Biochemist: What surface does the binder cover? The target is a LytR/AlgR family response regulator transcription factor from Hymenobacter, possibly just one domain of it, and the binder is a nanobody.

Target sequence: MRVMPADILYIEGLKDYVKVRLPSQLRPLRAPISLRSMEGKLPAGKFMRIHRSYIVGLDHVAAVGRCKCAPKPRP

Starting nanobody: QVQLQESGGGLVQPGGSLRLSCAASGFSSSFSDERWYRQAPGEEREFVAFIADLFGIINYADSVKGRFTISRDNGKNTLYLQMNSLKPEDTAVYFCVATYDYDGYSWGQGTQVTVSS

A model of the two together, with the target as the first chain:
Amino acid sequence: MRVMPADILYIEGLKDYVKVRLPSQLRPLRAPISLRSMEGKLPAGKFMRIHRSYIVGLDHVAAVGRCKCAPKPRP
Amino acid sequence: QVQLQESGGGLVQPGGSLRLSCAASGFSSSFSDERWYRQAPGEEREFVAFIADLFGIINYADSVKGRFTISRDNGKNTLYLQMNSLKPEDTAVYFCVATYDYDGYSWGQGTQVTVSS
């Protein structure tokens, strides 16, 4: 399945793989790579690692999150 | 088992507005993300809107951008879809969907929205 980076909402990292969330797919796509490896493959400036287990697509982060504007602490 | 109940559908004239609600009951865990889908007769279900509130992520289908707004009230554990500038093409049964840990998900029962003059 071909995935455009602009369609990636967020990525969850697990021990041996990542889960990639897309808008129209209820089940996440699974890729057998680490979150660190995935981070290195993503377009610069379009994604941010916000947690040891999560990368978010910055194009999809809403600007209205004042009550959520503080970044989550890194573990 | 989680139960999702939509409400707020109805008949409205073109250009009108409706607000859909999706109340969750019978569950004890947090959702990972939530969505609205819609299905017109004889068609496949179509993605409408996505929210992952914990991450501040919101996404819309192109056909509804600028007209629909997804939101949630964490205190009431309720998902909303504000639909403005409704068109006949928006006529469909609207479903909420929530996803959980371990790739679980639940669908609501659906609420009918009819946009007709």
């Amino acid at each position: 399945m071909r995935v455009m980076p602009a369609d990636i909402l967020y990525i969850e990292g697990l021990k041996d793989y990542v889960k990639v969330r897309l808008p129209s797919q209820l089940r996440p796509l699974r890729a057998p790579i680490s979150l660190r490896s995935m981070e290195g493959k993503l377009p610069a400036g379009k994604f941010m690692r916000i947690h040891r287990s999560y990368i978010v697509g910055l194009d999809h982060v809403a600007a209205v999150g004042r009550c959520k504007c503080a970044p989550k602490p890194r573990p | 088992q989680v139960q999702l109940q939509e409400s707020g559908g109805g008949l409205v004239q073109p250009g009108g507005s409706l607000r859909l609600s999706c109340a969750a009951s019978g569950f004890s865990s947090s959702f990972s993300d939530e969505r609205w889908y819609r299905q017109a007769p004889g068609e496949e279900r179509e993605f409408v809107a996505f929210i992952a509130d914990l991450f501040g992520i919101i996404n819309y289908a192109d056909s509804v951008k600028g007209r629909f707004t997804i939101s949630r009230d964490n205190g009431k554990n309720t998902l909303y879809l504000q639909m403005n500038s409704l068109k006949p093409e928006d006529t469909a049964v609207y479903f909420c969907v929530a996803t959980y840990d371990y790739d679980g998900y639940s669908w609501g029962q659906g609420t009918q929205v009819t946009v007709s003059s």

Structural biologist: It covers strands bearing the target's Leu9, Tyr10, Arg21, Tyr54 and Val56, the loop from Leu22 to Pro28, and the stretch around His60. All three CDRs and several framework residues take part. Numbering runs sequentially along each chain, without an antibody scheme. Every structure here is a model of the complex, and every outcome is predicted from those models rather than measured.

Biochemist: What does Ser32Lys, in the binder's CDR1, do?

Structural biologist: It performs on a par with the starting design, our baseline. Serine only grazes target Tyr10, whereas lysine forms a salt bridge with target Glu12 and a hydrogen bond to Tyr54. Binder Arg35 and Ile57 each lose a contact, which may offset the gains. Serine stays.

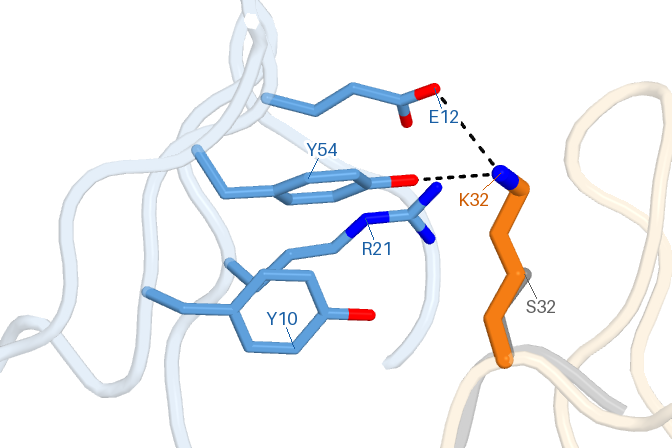
Ser32Lys near target Tyr10, Glu12, Arg21 and Tyr54, with the old side chain gray, the new one orange and target residues blue. These views use one predicted model apiece and draw its polar contacts as dashes; the discussion ignores those that don't recur across predictions.

Biochemist: And Ala52Glu, in CDR2?

Structural biologist: That design underperforms in silico. Alanine lightly touches target Tyr10, glutamate finds no lasting partner, and binder Asp33 loses its hydrogen bond to that tyrosine. A larger, charged side chain may disturb this corner.

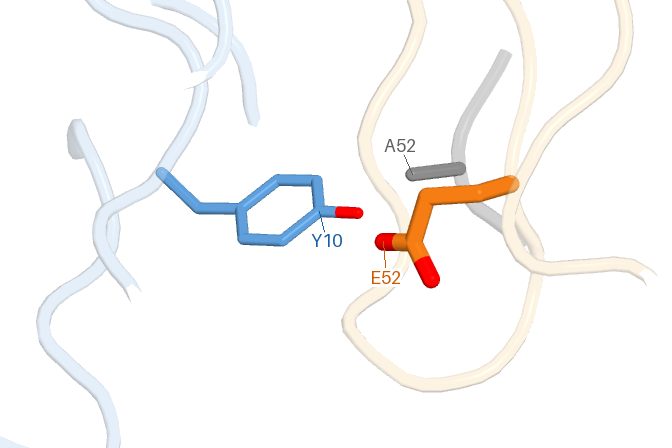
Ala52Glu beside target Tyr10.

Biochemist: How does Leu54Ile fare, in the same loop?

Structural biologist: It underperforms the baseline. Leucine has no stable target contact. Isoleucine reaches target Tyr54, but the binder shifts position. Branching next to the backbone may favor a less suitable loop shape.

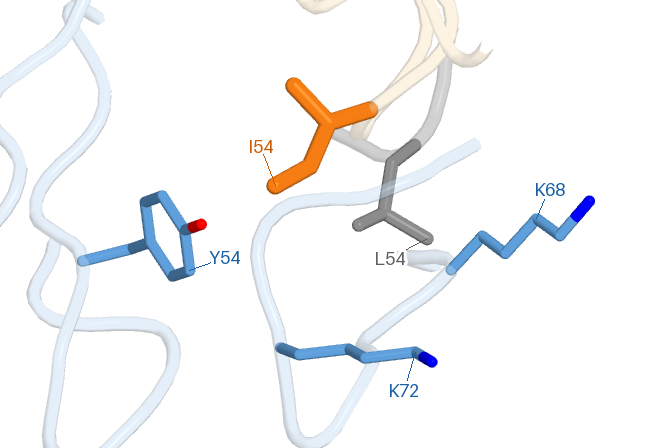
Leu54Ile with target Tyr54, Lys68 and Lys72.

Biochemist: What about Asp53Pro+Phe55Leu, both in CDR2?

Structural biologist: The pair comes out level with the baseline and is not kept. Neither residue at binder position 53 holds a target contact. Phe55 lies against target Tyr10, Ile50, Tyr54 and Val56, while leucine retains only the tyrosines, so the wider reach appears dispensable.

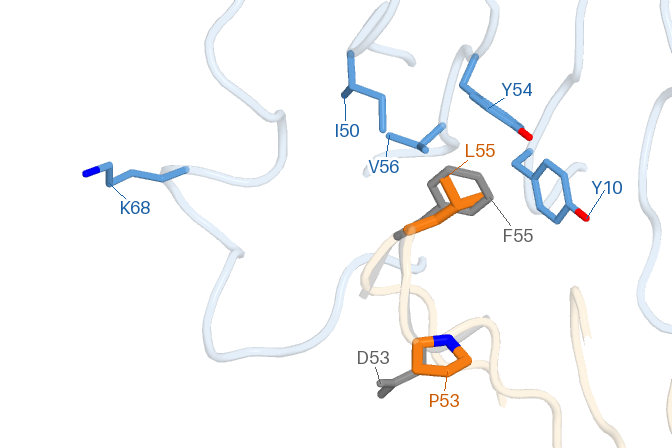
Asp53Pro+Phe55Leu with target Tyr10, Ile50, Tyr54, Val56 and Lys68.

Biochemist: And Phe55Gln+Asn59Met, also in CDR2?

Structural biologist: This underperforms in silico, and the binder cannot be placed reliably. Glutamine puts a polar group where phenylalanine meets a hydrophobic patch. Methionine cannot reproduce the hydrogen bond to target His60 made by Asn59, which also touches target Leu9 and Pro23. Either change could be responsible.

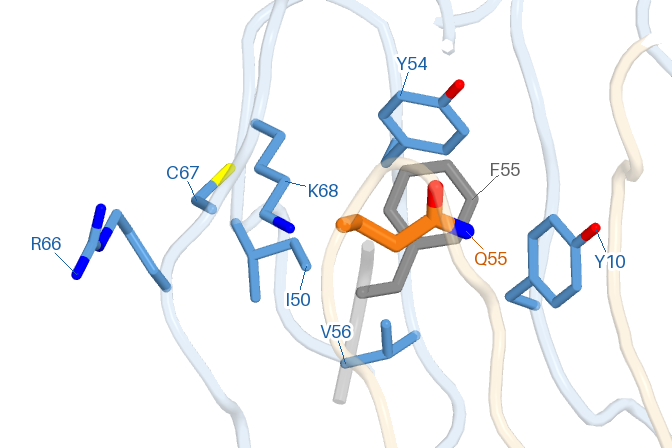
Phe55Gln with target Tyr10, Ile50, Tyr54, Val56 and Arg66 to Lys68.

Biochemist: What happens with Phe50Leu, at the start of CDR2?

Structural biologist: Predicted performance is essentially unchanged. Both side chains rest against target Leu9, suggesting that an aliphatic group can do the ring's job. New hydrogen bonds from binder Ser32 and Tyr100 to the target bring no net advantage, and phenylalanine stays.

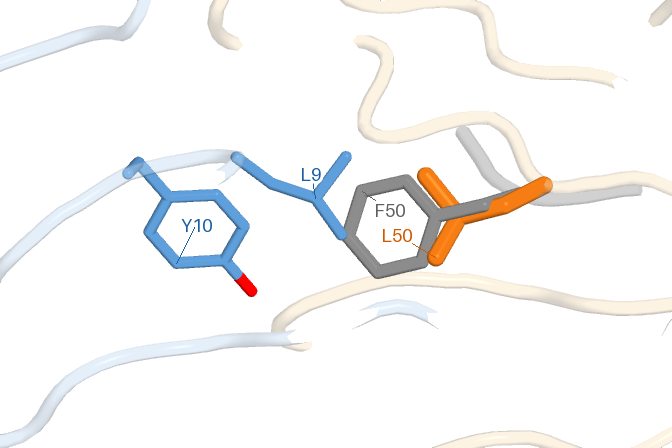
Phe50Leu beside target Leu9 and Tyr10.

Biochemist: What does Asp103His do in CDR3?

Structural biologist: It ties with the baseline. Aspartate forms salt bridges with target Lys19 and Arg30 and touches Pro28, while histidine merely brushes Lys19. Binder Tyr102 picks up contacts with target Tyr10 and Glu12, perhaps compensating. Aspartate is retained.

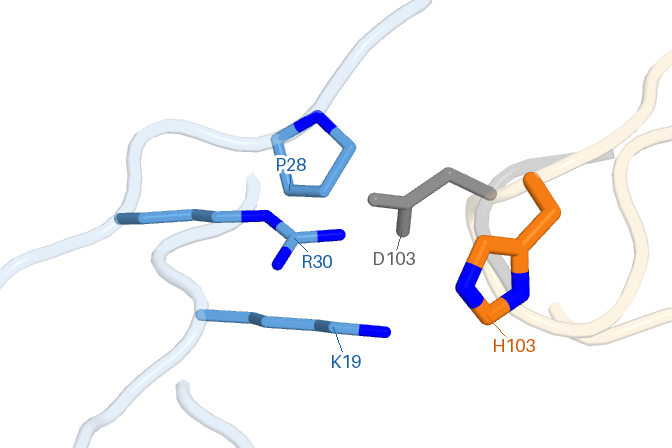
Asp103His with target Lys19, Pro28 and Arg30.

Biochemist: How about Phe50Asn, back in CDR2?

Structural biologist: In silico, it underperforms. Asparagine only skims target Leu9 and Tyr10, and the binder moves. Some contacts appear elsewhere, but binder Gly56 loses its backbone hydrogen bond to target Ala62, and Arg35 its bond to target Pro23. Since leucine is tolerated, this position probably needs hydrophobic bulk.

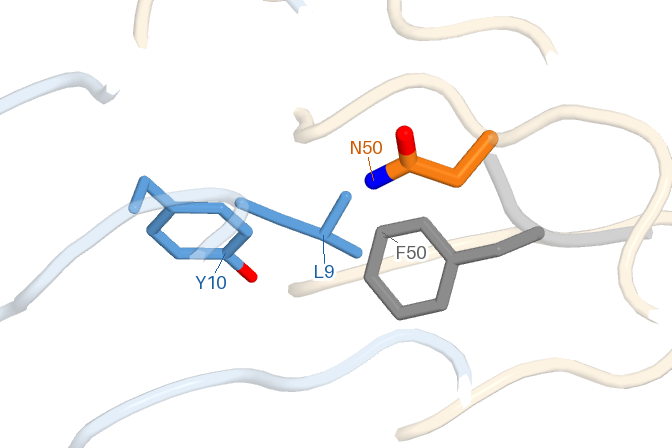
Phe50Asn beside target Leu9 and Tyr10.

Biochemist: And Asp101Tyr, in CDR3?

Structural biologist: It outperforms the baseline in silico and replaces it. Aspartate has no persistent target contact, whereas tyrosine lies against target Lys72 and Arg74. An aromatic ring suits the long side chains of such basic residues, which may explain the gain. Binder Asp33 also settles against target Tyr10.

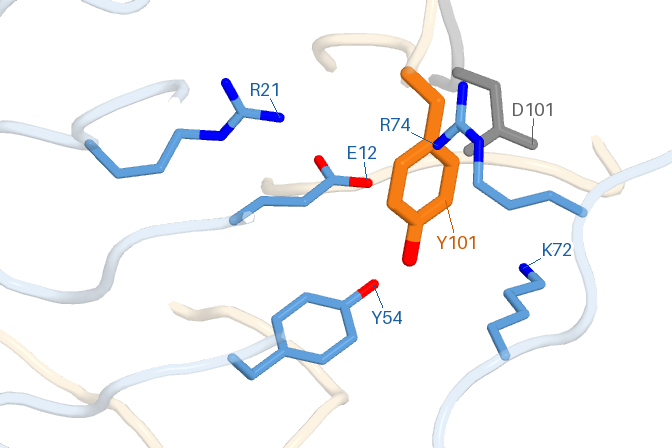
Asp101Tyr with target Glu12, Arg21, Tyr54, Lys72 and Arg74.

Biochemist: With Tyr101 in place, what does Phe55Leu do by itself?

Structural biologist: This design outperforms in silico and becomes the baseline. In this background, phenylalanine contacts target Ile50, Tyr54, Val56, Cys67 and Cys69. Leucine sits against target Tyr10 and Tyr54, and binder Phe50 gains contact with Tyr10 as Asp33 loses some. The smaller side chain may fit the tyrosines better. The earlier tie involved Asp53Pro and lacked Tyr101, so either difference could matter.

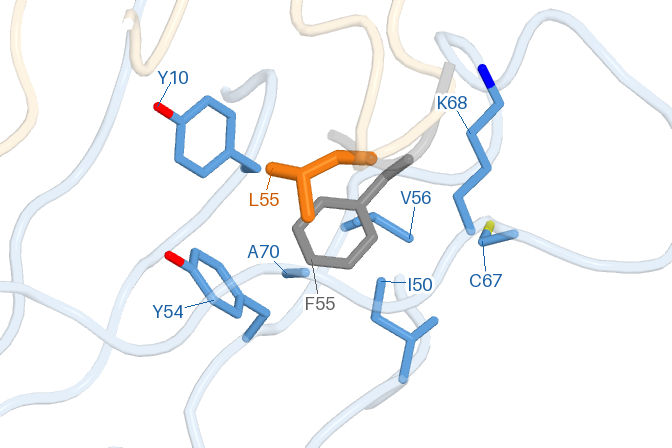
Phe55Leu with target Tyr10, Ile50, Tyr54, Val56, Cys67, Lys68 and Ala70.

Biochemist: What comes of Leu54Asp+Ile58Ser, in CDR2?

Structural biologist: It matches the baseline, which stands. Unlike leucine, aspartate touches target Lys72. Serine gives up isoleucine's contact with target Ala62 but keeps the backbone hydrogen bond to His60, which needs no particular side chain. Binder Tyr101 gains contact with target Arg74 and Pro75 while losing a backbone bond to Lys19.

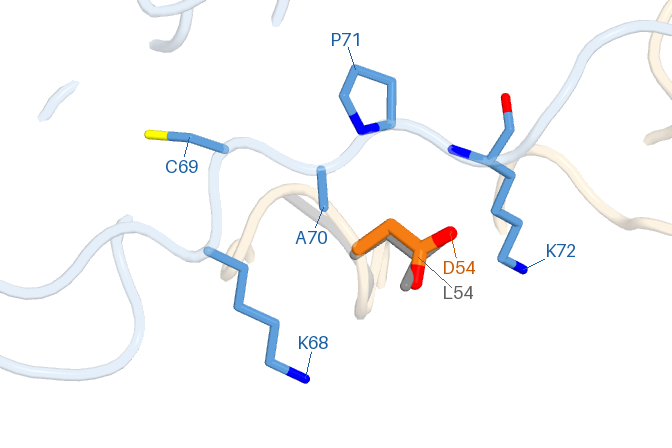
Leu54Asp beside target Lys68 to Lys72.

Biochemist: And Ser32Thr, in CDR1?

Structural biologist: There is no real difference in silico. Both residues make only glancing contact with target Tyr10 and Arg21, so the extra methyl group seems to have little to do. Serine remains.

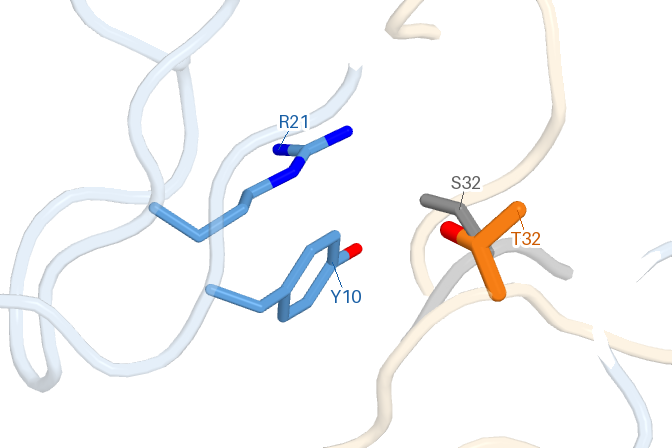
Ser32Thr near target Tyr10 and Arg21.

Biochemist: What about Arg35Ser+Phe50Ser, spanning CDR1 and CDR2?

Structural biologist: It underperforms by a wide margin, with no dependable binding arrangement predicted. Arg35 hydrogen-bonds to the backbone of target Leu22, Pro23 and Gln25 and leans on Leu26, while Phe50 covers target Leu9 and Tyr10. Serine is probably too short for either role, though the pair cannot tell us how much each loss costs.

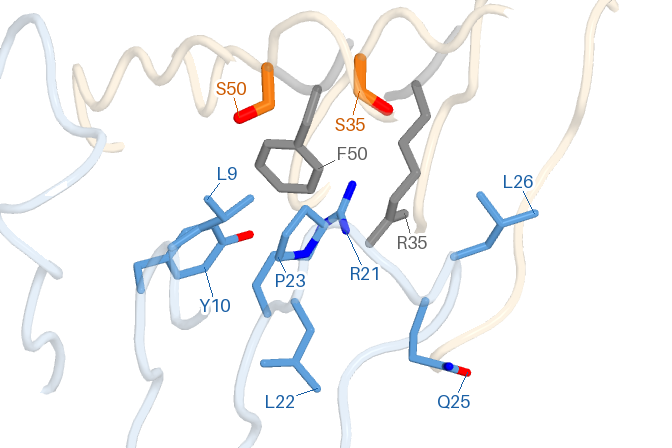
Arg35Ser+Phe50Ser with target Leu9, Tyr10, Arg21, Leu22, Pro23, Gln25 and Leu26.

Biochemist: How does Ser30Thr+Thr99Leu do, in CDR1 and CDR3?

Structural biologist: The combination underperforms in silico. Binder position 30 has no lasting target contact either way. Thr99 grazes target Arg21 and Leu26, and leucine presses more firmly on Leu26. However, binder Arg35 loses that same residue and its bond to target Pro23, and binder Asp33 loses its salt bridge to Arg21. Leucine may crowd its neighbors, although neither mutation is tested alone.

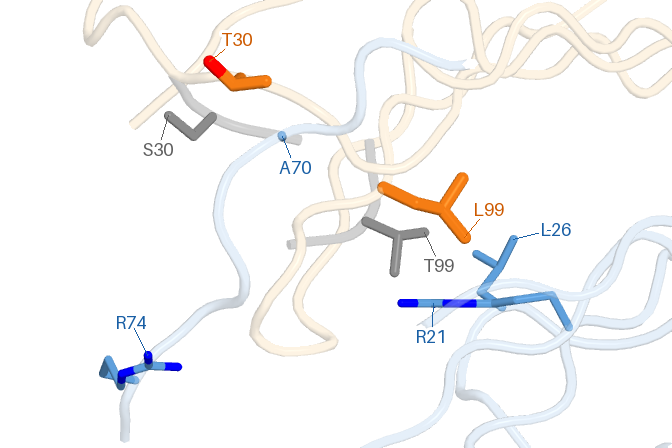
Ser30Thr+Thr99Leu with target Arg21, Leu26, Ala70 and Arg74.

Biochemist: And Leu55Trp, in CDR2?

Structural biologist: Tryptophan underperforms leucine in silico. It keeps target Tyr54 and reaches Ile50 and Pro71, but gives up Tyr10, as does binder Phe50. That resembles phenylalanine in the Tyr101 background, suggesting that large rings fit less well here.

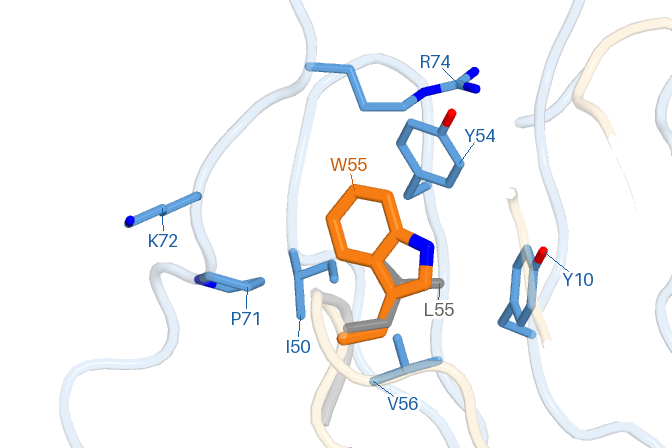
Leu55Trp with target Tyr10, Ile50, Tyr54, Val56, Pro71, Lys72 and Arg74.

Biochemist: What does Leu54Ile do on the current baseline?

Structural biologist: Again it underperforms. Leucine has no consistent partner, and isoleucine only brushes target Lys68, Cys69 and Ala70. These contacts do not explain the drop. A backbone effect remains plausible, since aspartate, also unbranched at the beta carbon, is tolerated alongside Ile58Ser.

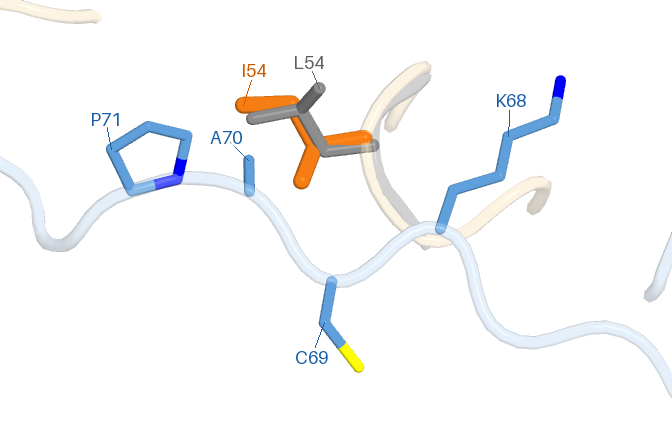
Leu54Ile beside target Lys68 to Pro71.

Biochemist: What about Asp33His+Tyr102Asp, in CDR1 and CDR3?

Structural biologist: This pair outperforms the baseline in silico and is carried forward. Histidine preserves the hydrogen bond to target Tyr10 and replaces aspartate's salt bridge to target Arg21 with close packing. Neither residue at binder position 102 holds a target contact, and binder Tyr101 loses its backbone bond to target Lys19. The ring may suit Arg21, or Asp102 may complement the nearby positive charge, but their contributions cannot be separated.

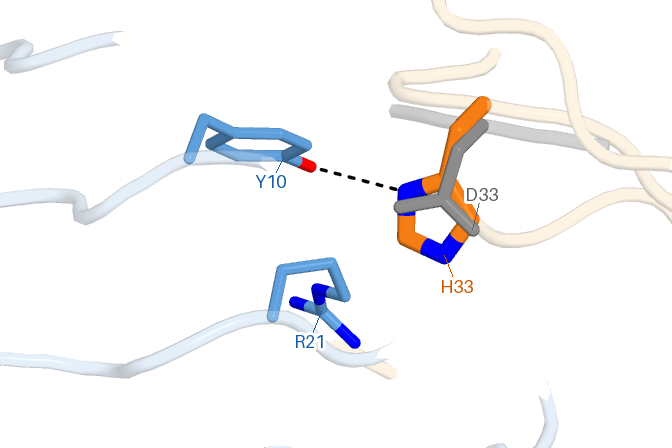
Asp33His beside target Tyr10 and Arg21.

Biochemist: Which design is best overall?

Structural biologist: The one combining Asp33His+Phe55Leu+Asp101Tyr+Tyr102Asp. It far outperforms the starting nanobody in silico, and its interface is predicted with confidence.

Final sequence: QVQLQESGGGLVQPGGSLRLSCAASGFSSSFSHERWYRQAPGEEREFVAFIADLLGIINYADSVKGRFTISRDNGKNTLYLQMNSLKPEDTAVYFCVATYYDDGYSWGQGTQVTVSS

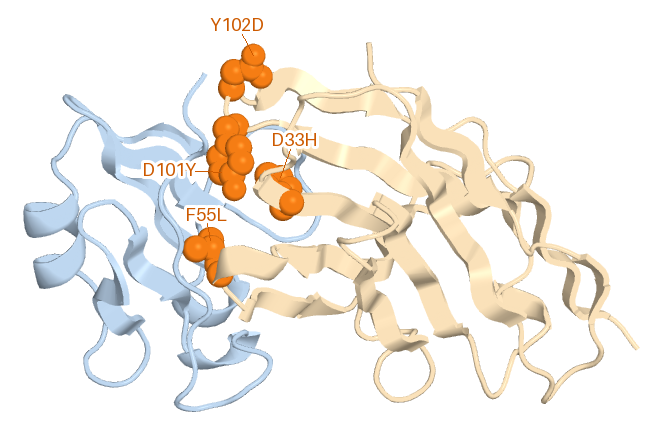
The whole final complex, with the target pale blue, the binder pale orange and side chains that differ from the start as orange spheres.

Biochemist: So what does this target want from a binder?

Structural biologist: The predictions favor hydrophobic side chains of the right size around target Leu9, Tyr10 and Tyr54: phenylalanine or leucine at binder position 50, and leucine at 55. They also favor tyrosine at 101, which in the final model rests against target Pro73, and His33 together with Asp102.

The modeled interface is further carried by binder Arg35 and Tyr37, which hydrogen-bond to the backbone of the target loop from Leu22 to Gln25. Binder Phe47, Tyr105 and Trp107 add aromatic packing against that loop and Leu26. The backbones of binder Gly56 and Ile58 pair with target Ala62 and His60, supported by binder Ile57 and Asn59. Binder Asp103 meets target Lys19, Arg21 and Arg30, although histidine is tolerated there in the starting background.

On the binder, the predictions argue against asparagine at 50, glutamate at 52, isoleucine at 54 and tryptophan at 55. They also disfavor Phe55Gln+Asn59Met, Ser30Thr+Thr99Leu and, above all, Arg35Ser+Phe50Ser. An added contact seems to help predicted binding only when the surrounding interface stays well seated.